The target is general secretion pathway protein GspB from Dokdonella sp., possibly a single domain of it: AGAAPAAATAGAAAAPAAAAESNLKLMWELPLATRRSLPELKLSMHVFATQPDQRFVIINGERRAEGDEFEGLKLIEIRSDGVVLEYEGARFLYPRGGR

The starting binder is a nanobody (VHH) of 126 residues: QVQLVESGGGLVQAGGSLRLSCAASGLTSDNYAVAWFRRAPGKEREFVAAITLFFGDTYYADSVKGRFTISRDHAKNTVSLQMNSLRPEDTAVYYCAATEFGSYSDVGDEEDYDYWGQGTRVTVSA

Predicted complex (target, then binder):
């Protein structure tokens, strides 16, 4: 993949941060089979800070931080607009306010 | 209702130390963050440091890391800011602020703080 796009574009185009986050789905947008196997998630606290290693959330009564794994989920990122989680290879945003 | 009263401000020479205290009353639980902000003359108010009361996490602005220490005195229900190696640019009015955690909090954002003290003046002379 990297070989073909490099031949098609100027070299500077390889430096921009991948906009993978722009393809982020909300939890309810996940496939039905995935949603049915997904454990119940209750976000009760969301603390944001400039330094990522000082951010935390409380999900299902437990304090969790970026990189934590629980119940088959991986916590990818704590953002100001929500919590990015990964489940069975799919990333999704659990939005601020827990919708 | 939450009330915050700062004390400990004053005049100090550069390189000196001061300890500010914030007496907090009306807190219904430990589910709060308490922070110090400061405003220098002619400048916007800026974040200095914060502590979460339940978990004890501490947060610092880059400009004060290593010089200032925020702590909680359990016995007196106060939050203190130990300021060491003071510089003239630390001259400001220092404000204590508090927010009760809800679904979202940015500990460094003054807009997330609902309760504020009247401020205490710190002047650092050459």
């Amino acid at each position: 993949a990297g070989a073909a796009p490099a031949a098609a574009t100027a070299g500077a185009a390889a430096a921009p941060a991948a906009a993978a986050e722009s393809n982020l789905k909300l939890m309810w947008e996940l496939p039905l089979a995935t949603r049915r196997s997904l454990p119940e998630l209750k976000l009760s606290m969301h603390v944001f800070a400039t330094q990522p290693d000082q951010r935390f959330v409380i999900i299902n009564g437990e304090r969790r931080a970026e990189g934590d794994e629980f119940e088959g989920l991986k916590l990818i990122e704590i953002r100001s607009d929500g919590v990015v989680l990964e489940y069975e290879g799919a990333r999704f945003l659990y939005p601020r306010g827990g919708r | 209702q939450v009330q915050l009263v700062e004390s400990g401000g004053g005049l100090v020479q550069a390189g000196g130390s001061l300890r500010l205290s914030c007496a907090a009353s009306g807190l219904t639980s430990d589910n709060y963050a308490v922070a110090w902000f400061r405003r220098a003359p002619g400048k916007e108010r800026e974040f200095v440091a914060a502590i979460t009361l339940f978990f004890g996490d501490t947060y610092y602005a880059d400009s004060v890391k290593g010089r200032f220490t925020i702590s909680r005195d359990h016995a007196k229900n106060t939050v203190s800011l130990q300021m060491n190696s003071l510089r003239p640019e630390d001259t400001a009015v220092y404000y204590c602020a508090a927010t009760e955690f809800g679904s979202y909090s940015d500990v460094g954002d003054e807009e997330d703080y609902d309760y504020w003290g009247q401020g205490t003046r710190v002047t650092v002379s050459a």

Residues are numbered sequentially along each chain, not by an antibody scheme. All structures and outcomes described here are computed, and none is measured.

The site is built mainly from target β-strands. In the binder's CDR3, S103, S105 and V107 form backbone hydrogen bonds with the backbone of target H46 and F48, while F101, Y104 and D106 pack against the same strand. The binder's CDR2 covers the neighbouring surface, formed by target A49, Q54, F56, I58 and R63. Each trial is compared with the baseline, the best design up to that point.

## Trial 1: F55Y + Y59D

Binder F55 rests on target F56, I58 and R63. Binder Y59 lies against target A49 and Q54 and hydrogen-bonds to the latter's backbone. Changing both is expected to hurt greatly. The variant has no reliable pose. Trading a packed ring for a charged aspartate is a plausible cause, but the two changes cannot be separated.

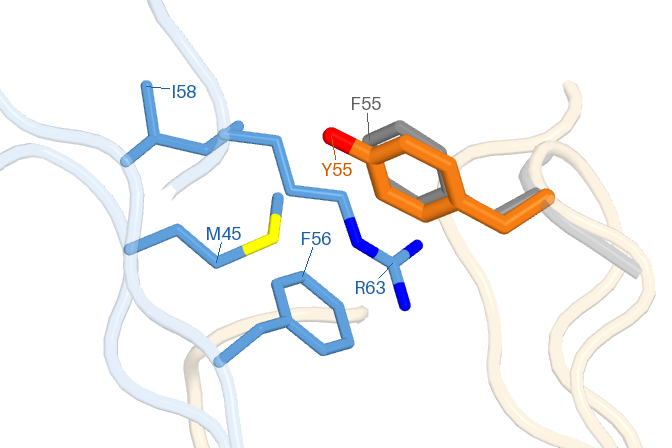
F55Y laid onto the baseline pose, with the old side chain gray, the new one orange, and target M45, F56, I58 and R63 blue. Dashes in these pictures mark polar contacts in a single prediction; the discussion ignores those that don't recur across predictions.

## Trial 2: N31I + S105N

N31, in the binder's CDR1, only grazes target M45, while S105 pairs through its backbone with target H46 and F48. These changes are expected to hurt. The binder's placement becomes uncertain. Asparagine's low preference for extended strands may matter, although N31I could also contribute.

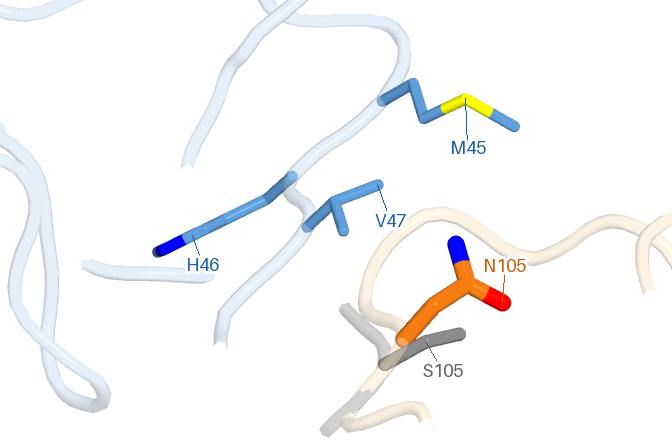
S105N beside target M45, H46 and V47.

## Trial 3: Y59A + Y104L

Two binder tyrosines change: Y59, on target A49 and Q54, and Y104, which lies among target H46, F48, S80 and R96. The pair is expected to hurt severely. No dependable complex emerges. Removing a ring from each of the two contacting loops probably costs too much packing surface.

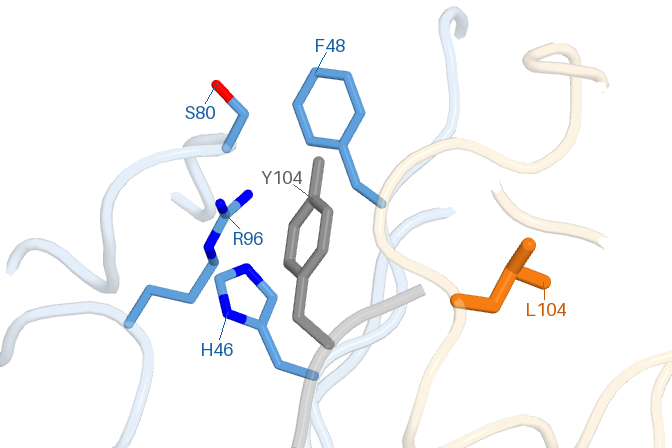
Y104L laid onto the baseline pose, with target H46, F48, S80 and R96.

## Trial 4: N31T + S105R

Threonine replaces binder N31, at the fringe of target M45, and arginine replaces S105, the backbone partner of target H46 and F48. Together they are expected to hurt greatly. The pose is too uncertain to interpret. A long, positive side chain may be unwelcome near target R96, but this trial does not isolate it.

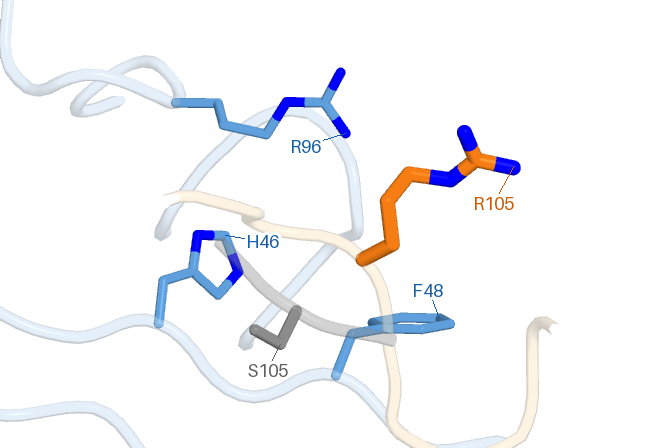
S105R laid onto the baseline pose, with target H46, F48 and R96.

## Trial 5: V107P

Binder V107 shares a main-chain hydrogen bond with target F48. Proline in its place is expected to hurt. There is no trustworthy pose, but chemistry suggests a reason: proline lacks an amide hydrogen and restricts the backbone, and either property could disturb pairing with a strand.

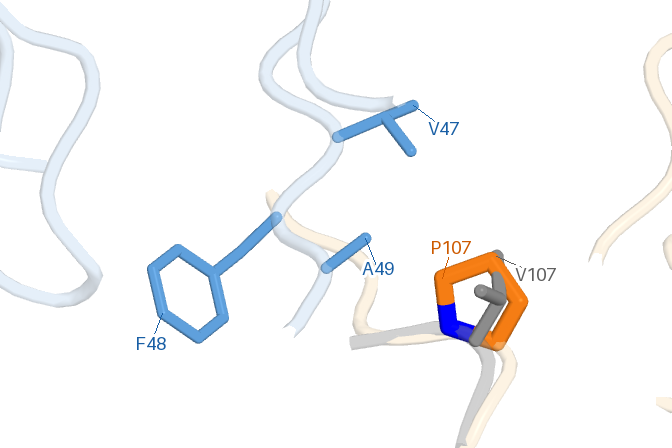
V107P beside target V47, F48 and A49.

## Trial 6: Y59F

This change removes only the hydroxyl of binder Y59, which touches target A49 and hydrogen-bonds to the backbone of target Q54. It is expected to hurt. The variant cannot be placed with confidence. Since the ring remains, the missing hydrogen bond is the likeliest cause.

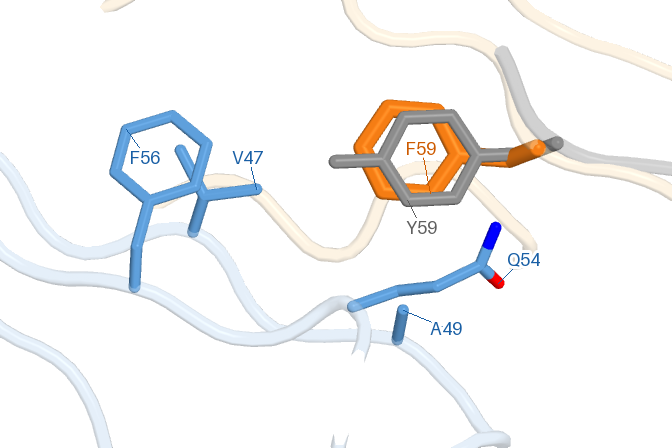
Y59F with target V47, A49, Q54 and F56.

## Trial 7: T52L

The baseline is still the starting design, whose T52 in CDR2 makes no consistent contact with the target. Leucine here is expected to help. It reaches target F56, while binder F55 exchanges its contact with target I58 for one with M45. The longer, nonpolar side chain probably covers hydrophobic surface that threonine leaves open. T52L joins the baseline.

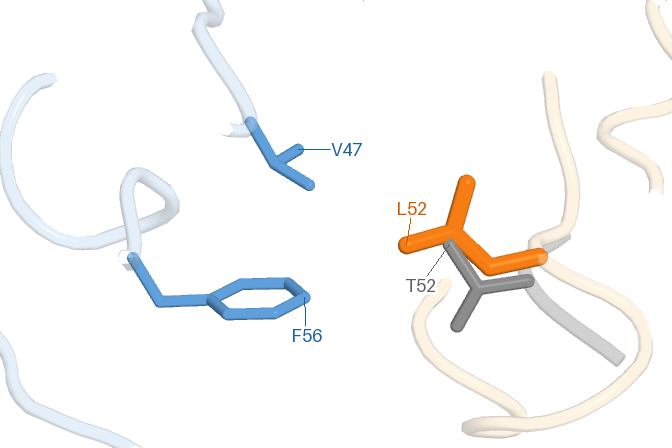
T52L with target V47 and F56.

## Trial 8: F55W + S105F

Binder F55 now lies on target M45 and F56, and S105 still pairs with target H46 and F48. Enlarging both is expected to help. W55 keeps those contacts and adds target R63, while F105 preserves the backbone hydrogen bonds. The broad indole may bridge the hydrophobic patch and the arginine, and phenylalanine suits an extended backbone, so either could be responsible. Both are carried forward.

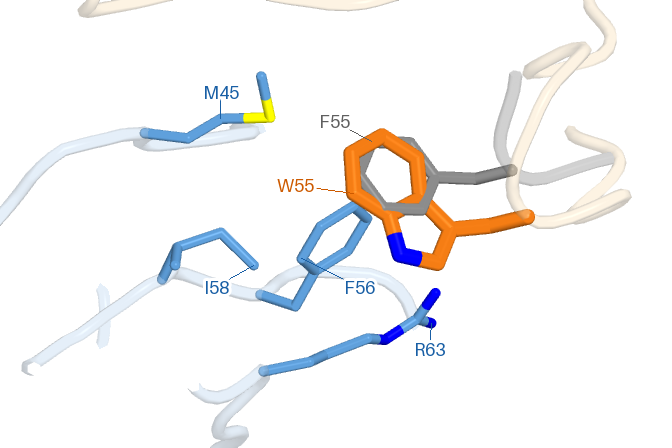
F55W with target M45, F56, I58 and R63.

## Trial 9: V107L

Binder V107, bonded through its backbone to target F48, grows by one carbon. This is expected to hurt greatly. L107 keeps the bond and touches target V47, but binder T58 loses its backbone hydrogen bond to target Q54, and binder Y59 leaves target A49. The extra bulk seems to push CDR2 out of position, so that one new contact costs others.

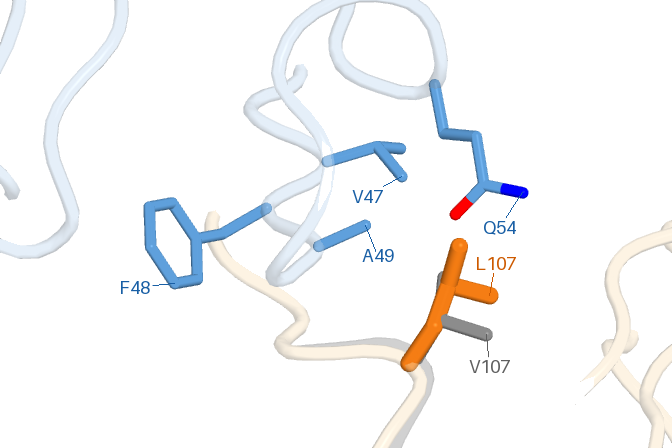
V107L with target V47, F48, A49 and Q54.

## Trial 10: Y104V

Binder Y104 spans target H46, F48, S80 and R96. Replacing it with valine is expected to hurt badly. Only the contacts with target H46 and R96 survive. A short, branched side chain apparently cannot fill the space that the ring occupies.

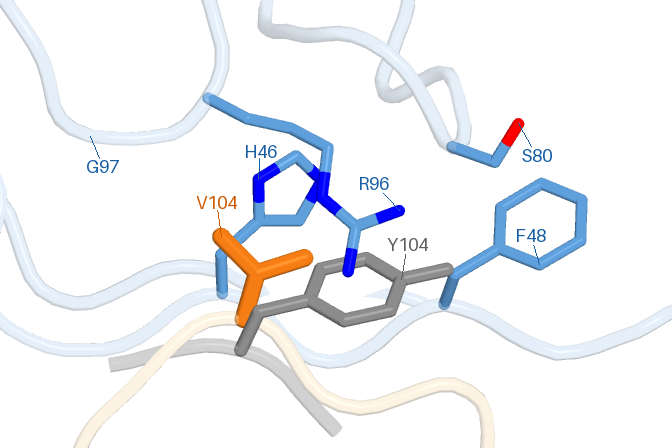
Y104V with target H46, F48, S80, R96 and G97.

## Trial 11: D106L

Binder D106 sits against target F48. A leucine there is expected to hurt greatly. L106 touches the same ring, so the contacts do not explain the result. Aspartate may support the loop's shape or favor a partly exposed position, despite its hydrophobic neighbour.

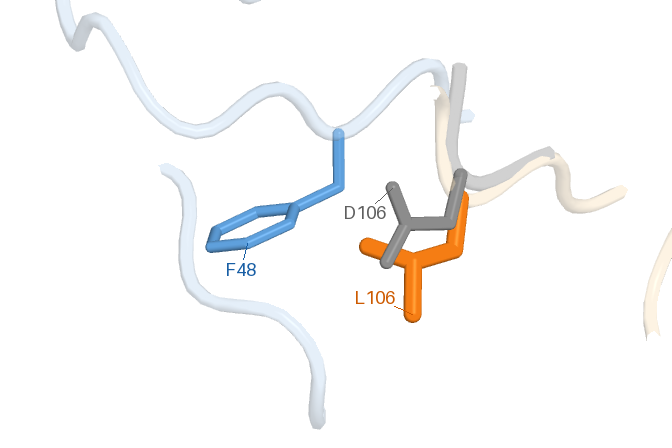
D106L beside target F48.

## Trial 12: Y59I + D106G

Binder Y59 engages target A49 and Q54, and D106 leans on target F48. This combination is expected to hurt severely. I59 retains only its packing with target Q54, G106 scarcely reaches target F48, and binder T58 loses its hydrogen bond. Binder D62 gains a hydrogen bond to target Q51, and binder V107 meets target A49, but these apparently cannot make up for the losses.

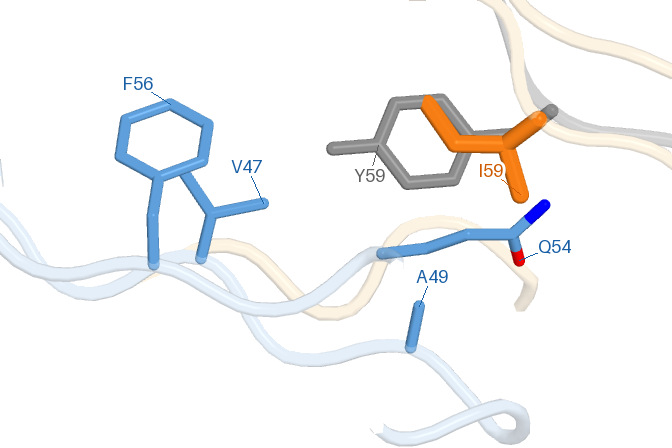
Y59I with target V47, A49, Q54 and F56.

## Trial 13: L52I

Binder L52, which contacts target F56, becomes its isomer. The swap is expected to hurt. I52 keeps that contact, and both it and binder F105 now touch target V47, but binder W55 loses target M45. Branching closer to the backbone may make the fit less favorable even as contacts are added.

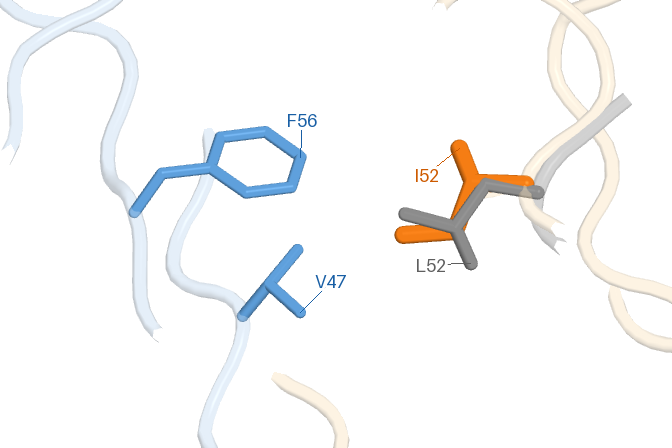
L52I with target V47 and F56.

## Trial 14: D57N + Y104N

Binder D57 forms a salt bridge with target R63, and Y104 nestles among target H46, F48, S80 and R96. Asparagine at both positions is expected to hurt greatly. No reliable binding mode is predicted. The pair removes a complementary charge and a large ring. Given trial 10, losing the ring might suffice, so the salt bridge's share remains unknown.

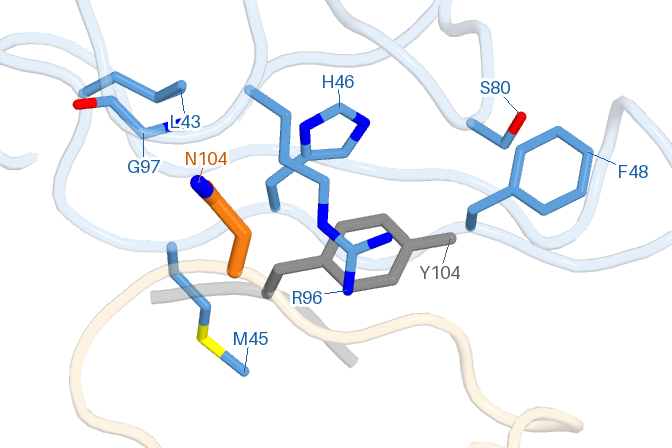
Y104N laid onto the baseline pose, with target residues including H46, F48, S80 and R96.

## Trial 15: L52Y + W55Y

Binder L52 and W55 share target F56, and W55 also reaches target M45 and R63. Two tyrosines here are expected to hurt badly. Y52 touches target M45 and F56, while Y55 keeps target F56 and R63. The same residues remain covered, so the contacts explain little. Crowding, or hydroxyls on a nonpolar patch, could be the cause.

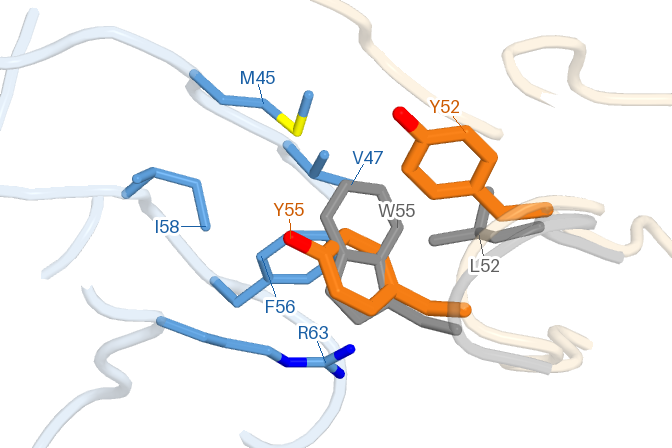
L52Y + W55Y with target M45, V47, F56, I58 and R63.

## Trial 16: F101I + S103G

Binder F101 lies against target M45, and S103 pairs with the backbone of target H46. Making both smaller is expected to help. I101 and G103 keep these interactions, and binder W55 loses target M45, so the contacts offer no clear reason. Isoleucine may fit more easily, or glycine may relieve backbone strain. Both changes enter the baseline.

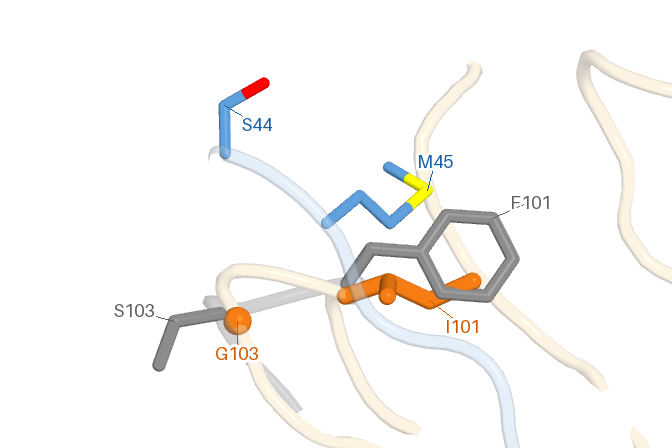
F101I + S103G with target S44 and M45.

## Trial 17: N31L + I101V

Binder N31 brushes target M45, which I101 contacts more fully. The two changes are expected neither to help nor to hurt. L31 makes no lasting contact, V101 stays on target M45, and binder W55 regains it. A smaller aliphatic residue seems tolerated at 101, unless opposing effects cancel. The baseline is kept.

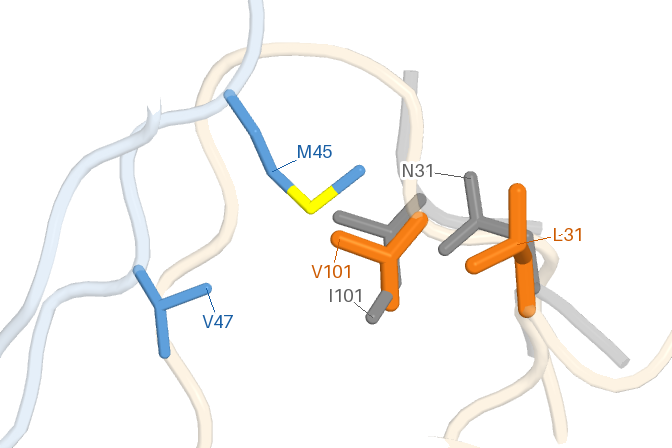
N31L + I101V with target M45 and V47.

## The resulting design

The best design is that of trial 16, carrying T52L + F55W + F101I + S103G + S105F: QVQLVESGGGLVQAGGSLRLSCAASGLTSDNYAVAWFRRAPGKEREFVAAILLFWGDTYYADSVKGRFTISRDHAKNTVSLQMNSLRPEDTAVYYCAATEIGGYFDVGDEEDYDYWGQGTRVTVSA

Relative to the start, these changes together are expected to help greatly, and the interface is predicted with confidence.

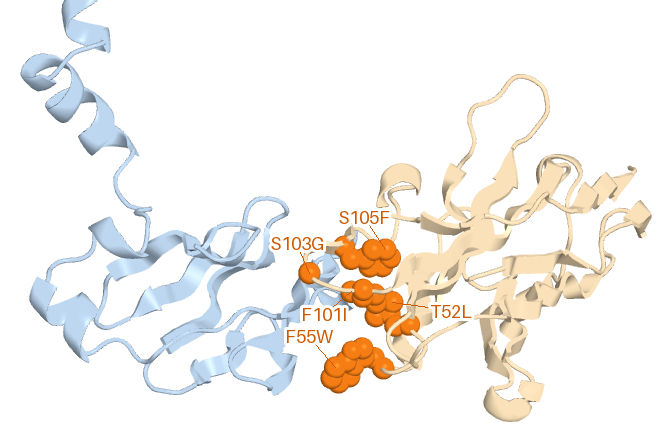
The final complex, with the target pale blue, the binder pale orange, and side chains that differ from the start as orange spheres.

The predictions favor a CDR3 whose backbone pairs with target H46 and F48 through binder positions 103, 105 and 107. Along this stretch they favor tyrosine at 104, reaching across to target S80 and R96, with aspartate at 106 and a compact valine at 107. Isoleucine at binder 101, glycine at 103 and phenylalanine at 105 also belong to the best design, though each arrives alongside another change.

In the binder's CDR2, they favor leucine at 52 on target F56, and tyrosine at 59, with its hydroxyl available to the backbone of target Q54. The best design also places tryptophan at 55 across target F56, I58 and R63, and keeps aspartate at 57 opposite that arginine, although neither is tested alone.

The single changes to avoid in the binder are isoleucine at 52, phenylalanine at 59, valine at 104, leucine at 106, and proline or leucine at 107. In these models, the target favors added hydrophobic contact where it fills an open space and leaves the existing hydrogen bonds in place.